Student: The target is a DUF302 domain-containing protein from Alphaproteobacteria: MRRLVATVVLGLAATSAAHAEDWVIKSSPHDVAVTADRLEAIIGDSPATLVARIGHQAAAADAGLQMDPATVLIFGNPQIGTPLMQADPRAALDLPLRVLVWQQDGQTNVGYLSVQALADRHDLDNSQQALDSMAEALERMTDGAVAAE

The starting design is a 93-residue minibinder: NEIKEKVAEELRKSLRKMIRSREGEPPSEESVKFAARLLYRRRKKKYGLSLEEIADLWVAQSAELKKYYPQYFSGKSAEEIREILIKFIREAE

Where do they meet?

Tutor: Mainly along a target helix, where nonpolar Ala41 and Ile42 lie among acidic Asp37, Glu40 and Asp45. The binder's first two helices cover that patch with Met18, Phe34 and Leu38, while serines and arginines meet the acids. All structures and outcomes here are computed, with no binding measurements behind them.

Student: In binder helix 1, Ser14 hydrogen-bonds to target Asp45, and Lys17 to the backbone of target Ser46 and Ala48. Does Ser14Ala with Lys17Glu help, hurt, or do neither?

Tutor: It hurts predicted binding greatly, so the start remains our baseline. Those hydrogen bonds vanish, although binder Lys13 now reaches the target backbone. Alanine lacks a hydroxyl and glutamate cannot donate to backbone carbonyls, so both may contribute.

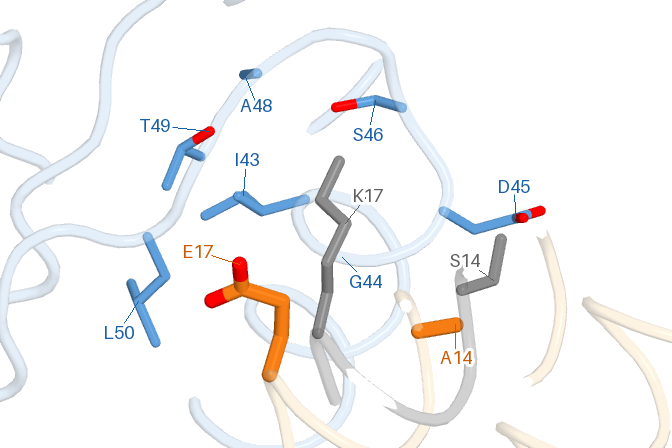
Lys17Glu and Ser14Ala near target Gly44, Asp45, Ser46 and Ala48, with old side chains gray, new ones orange and target residues blue. Each close-up shows one of several predicted models, with close polar atoms joined by dashes; a bond that most other predictions lack is treated as absent in the text.

Student: In helix 2, Glu30 contacts target His30 and Val34, and Leu38 covers target Ala41 and Ile42. Glu30Ile with Leu38His: keep, cut, or indifferent?

Tutor: Cut; predicted binding worsens. Ile30 loses the hydrogen bond to target His30, and His38 lies against target Ile42 and Asp45. A polar ring may suit this patch less well than leucine.

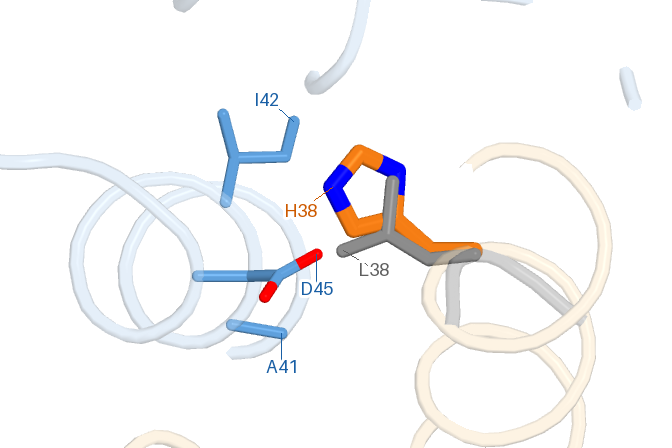
Leu38His beside target Ala41, Ile42 and Asp45.

Student: Glu23, in a binder loop, and Ala92, in helix 4, have no lasting target contacts. Is binding up, down, or flat after Glu23Lys and Ala92Gly?

Tutor: Up, by prediction, and this becomes the baseline. Lys23 only grazes target Asp62, and Gly92 target Glu149. Reversing a negative charge may suit this acidic target, but such faint contacts don't really explain the gain.

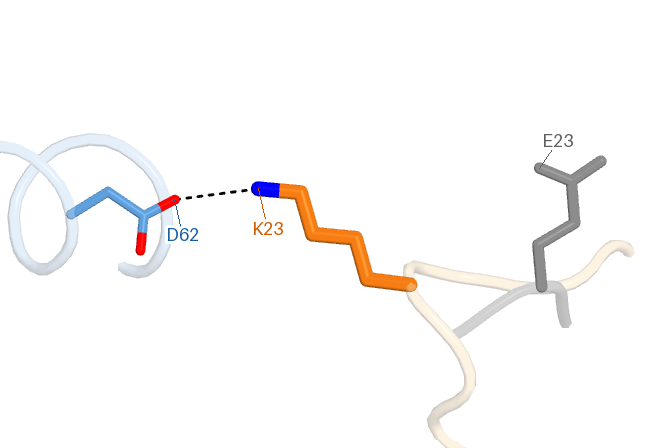
Glu23Lys near target Asp62, with the old binder laid onto the new pose.

Student: Phe34, in helix 2, rests against target Arg38 and shares target Ala41 and Ile42 with binder Leu38. Do Phe34Tyr and Leu38Asn enhance binding?

Tutor: No, predicted binding is greatly diminished, and the binder cannot be placed reliably. Burying a hydroxyl and an amide in the nonpolar center is probably costly.

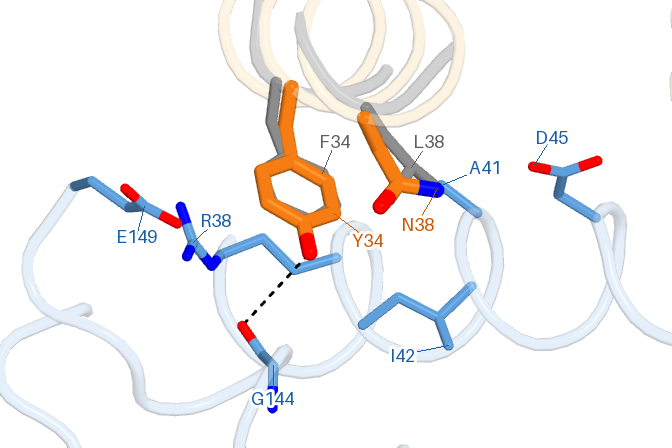
Phe34Tyr and Leu38Asn with target Arg38, Ala41 and Ile42.

Student: Lys17 holds the target backbone, loop residue Arg22 pairs with target Asp37, and Leu39 in helix 2 touches target Asp45. What's the likely effect of Lys17His, Arg22Trp and Leu39Lys?

Tutor: A large predicted loss. Trp22 lies against target Ile54, Gly55 and Ala59, His17 and Lys39 make only glancing contacts, and binder Met18 leaves the target helix. Losing the polar anchors may let the binder shift.

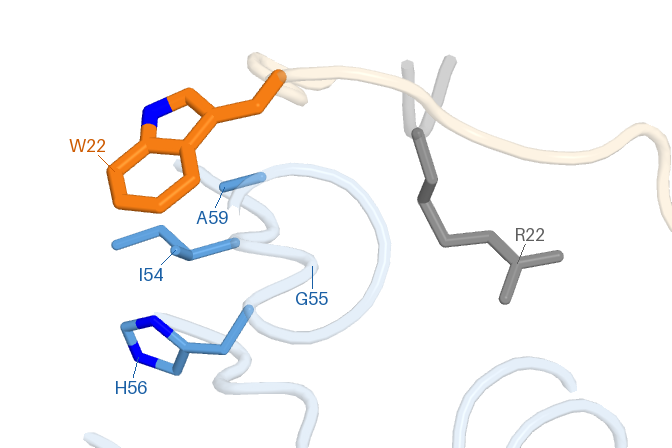
Arg22Trp near target Ile54, Gly55 and Ala59, with the old binder laid onto the new pose.

Student: Glu30 touches target Val34, Phe34 covers the nonpolar patch, and loop residue Gly75 has no steady partner. Sort Glu30Asp, Phe34Glu and Gly75Asp: stronger binder, weaker, or no change?

Tutor: Much weaker, as modelled. Glu34 forms a salt bridge with target Arg38 but abandons target Ala41 and Ile42, while the new aspartates contribute little contact. The ion pair apparently cannot replace the ring's packing.

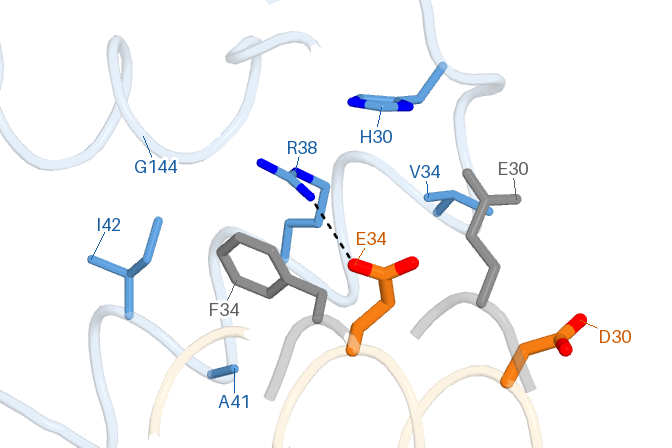
Phe34Glu and Glu30Asp near target Val34, Arg38, Ala41 and Ile42.

Student: Leu38 meets target Ala41 and Ile42, Leu39 meets target Asp45, and loop residue Tyr72 has no stable contact. How do you rate Leu38Tyr, Leu39Met and Tyr72Gln?

Tutor: They help predicted binding, and all join the baseline. Tyr38 rests on target Ile42 and Met39 on target Asp45; Gln72 stays unengaged. Binder Ser14 and Lys17 gain hydrogen bonds to the target's Gly44 backbone, and binder Ser21 to target Glu40. Repacking helix 2 may seat helix 1 better, though no single substitution can be credited.

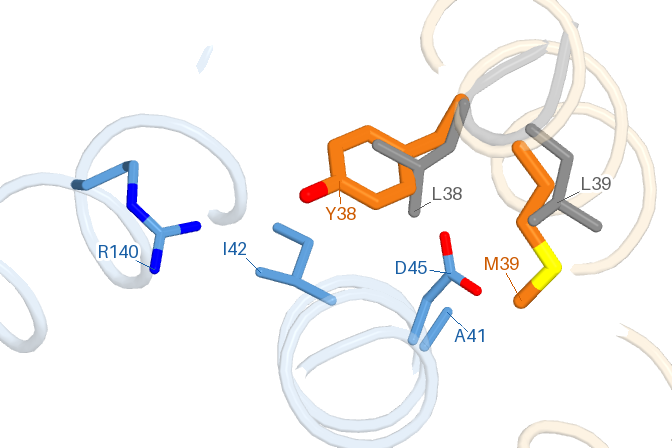
Leu38Tyr and Leu39Met beside target Ala41, Ile42 and Asp45.

Student: Glu30 touches target Val34, and its neighbor Ser31 hydrogen-bonds to target Asp37. What's your call on Glu30Asp with Ser31Glu?

Tutor: Cut; computed binding worsens sharply. Asp30 loses contact, and Glu31 puts a negative charge against target Asp37, probably trading a hydrogen bond for repulsion.

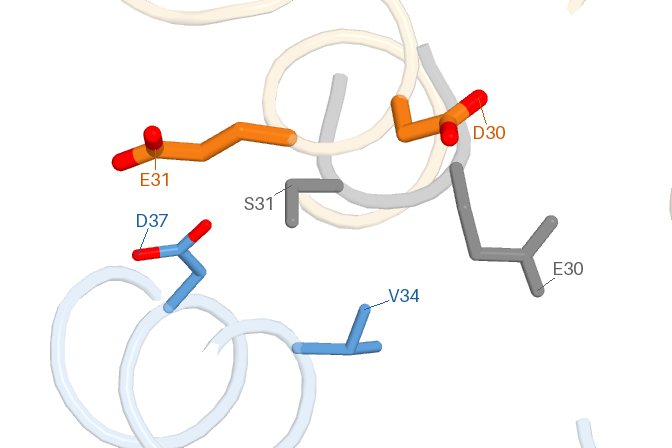
Ser31Glu and Glu30Asp near target Val34 and Asp37.

Student: Arg22 now forms salt bridges with target Asp37 and Glu40, and Arg41 in helix 2 with target Glu149. Up, down, or flat after Arg22Lys and Arg41Ala?

Tutor: Down, in the prediction. Neither replacement holds a target contact. Lysine keeps the charge, so arginine's reach and broad guanidinium group may matter, though the loss at position 41 could also be responsible.

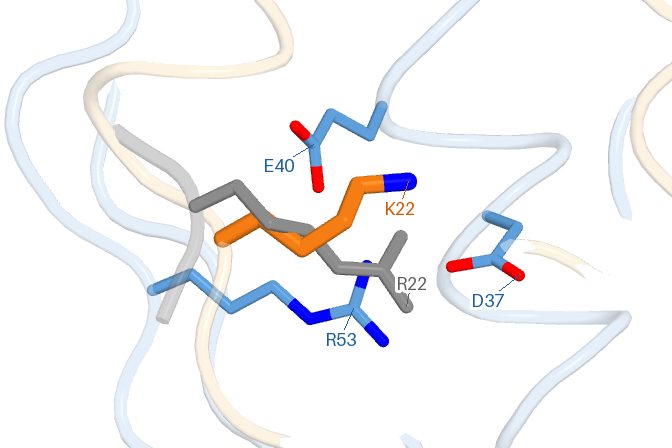
Arg22Lys near target Asp37, Glu40 and Arg53.

Student: With Glu30 against target Val34 and Arg41 paired to target Glu149, is binding enhanced by the Glu30Asp, Arg41Pro variant?

Tutor: No, it is predicted to fall steeply. Both contacts disappear, as does binder Arg42's hydrogen bond to the target's Asp45 backbone. Proline lacks a backbone amide hydrogen and may distort helix 2.

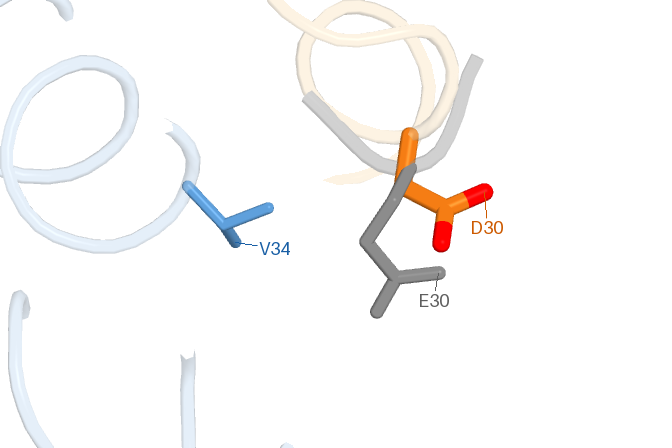
Glu30Asp beside target Val34.

Student: Ser14 hydrogen-bonds to target Gly44 and Asp45, Arg22 bridges target Asp37 and Glu40, and Tyr38 touches target Ile42. What should Ser14Ala, Arg22Tyr and Tyr38Leu do?

Tutor: A large loss in binding is expected. Leu38 regains target Ala41, but Ala14 loses its hydrogen bonds and Tyr22 finds no partner. Since leucine serves in earlier baselines, the missing polar contacts seem the likelier cause.

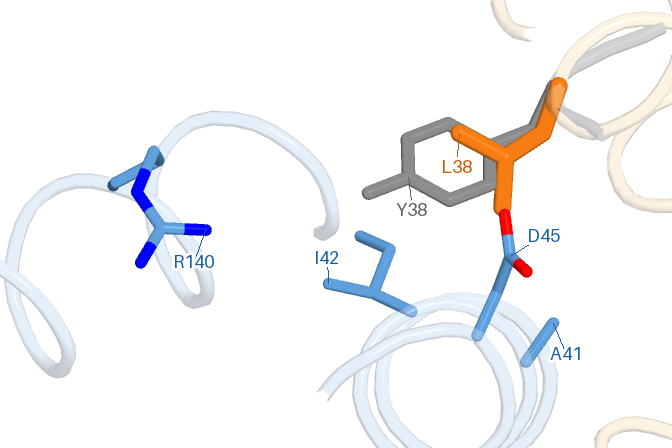
Tyr38Leu near target Ala41, Ile42 and Asp45.

Student: Met18 in helix 1 sits on target Ala41, and loop residue Pro27 brushes target Asp37. Is Met18Trp with Pro27Asn stronger, weaker, or unchanged?

Tutor: Predicted far weaker, with no dependable bound arrangement to inspect. Tryptophan may be too bulky here, and removing proline may loosen the loop.

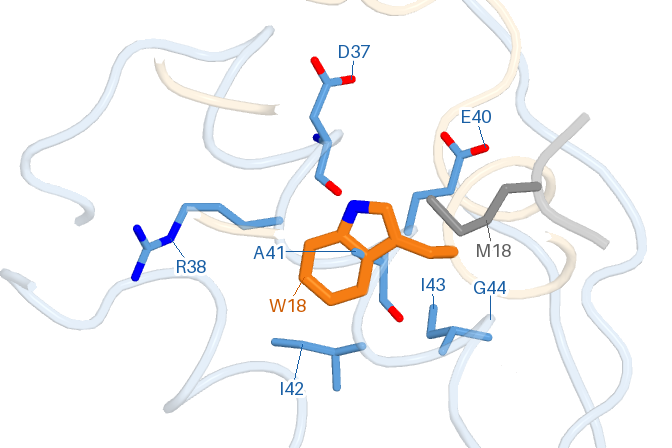
Met18Trp near target Glu40, Ala41 and Gly44, with the variant laid onto the earlier design's pose.

Student: Pro27 and its loop neighbor Ser28 skim target Asp37, while Arg43 in helix 2 pairs with target Asp45. Rate Pro27Val, Ser28Gln and Arg43Ala: helps, hurts, or neutral?

Tutor: The combination hurts modelled binding badly. The binder's placement is uncertain, so a lost salt bridge or an altered loop is only a plausible explanation.

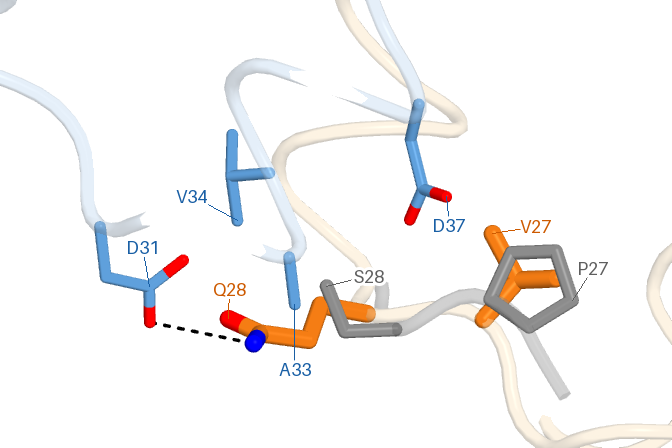
Ser28Gln and Pro27Val near target Val34 and Asp37.

Student: Met18 contacts target Ala41, and Tyr38 target Ile42. Keep, cut, or indifferent on Met18Arg with Tyr38Leu?

Tutor: Cut; predicted binding worsens. Arg18 lies along target Glu40 and Ala41 without a salt bridge, and Leu38 covers target Ala41 and Ile42. Binder Ser14, Lys17 and Ser21 lose some hydrogen bonding, suggesting helix 1 sits less well.

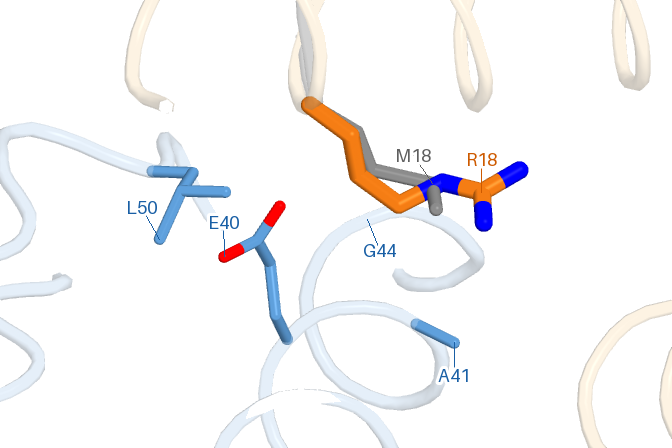
Met18Arg beside target Glu40 and Ala41.

Student: Lys17 bonds to the backbone of target Gly44, Ser46 and Ala48, and Phe34 covers target Arg38, Ala41 and Ile42. Which way does binding go after Lys17Gly and Phe34Met?

Tutor: Far down, as computed, and no trustworthy complex emerges. Glycine removes the side-chain donor and may weaken helix 1, while methionine may not match the ring's flat surface.

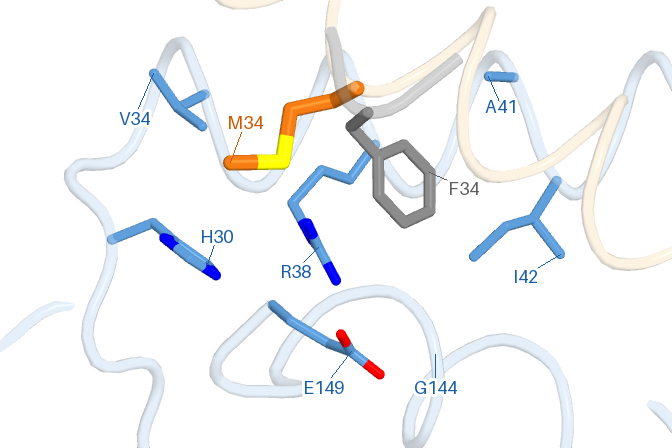
Phe34Met with target Arg38, Ala41 and Ile42.

Student: Which design is best overall?

Tutor: The one carrying Glu23Lys, Leu38Tyr, Leu39Met, Tyr72Gln and Ala92Gly. It is predicted to bind far better than the start, with a confidently modelled interface: NEIKEKVAEELRKSLRKMIRSRKGEPPSEESVKFAARYMYRRRKKKYGLSLEEIADLWVAQSAELKKYYPQQFSGKSAEEIREILIKFIREGE

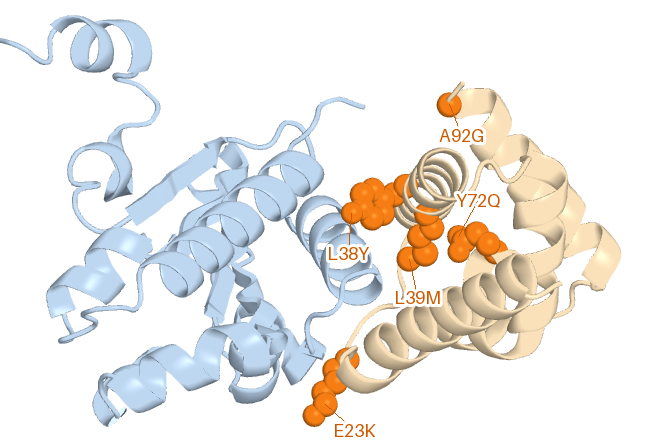
The final complex, target pale blue and binder pale orange, with side chains that differ from the start as orange spheres.

Student: What does this target want from a binder?

Tutor: Every variant combines substitutions, so individual roles are inferred. The predictions favor a largely nonpolar center over target Ala41 and Ile42, supplied by binder Met18, Phe34 and Tyr38, with Met39 alongside.

Around it, they favor hydrogen-bond donors and positive charge: Lys17 for the target backbone; Ser14, Arg42 and Arg43 for target Asp45; Ser21, Arg22 and Ser31 for target Asp37 and Glu40; and Arg41 for target Glu149.

They argue against acids at binder positions 17, 31 and 34, aromatic bulk at 18 or 22, histidine or asparagine at 38, shortening Glu30, and proline or glycine within the contacting helices.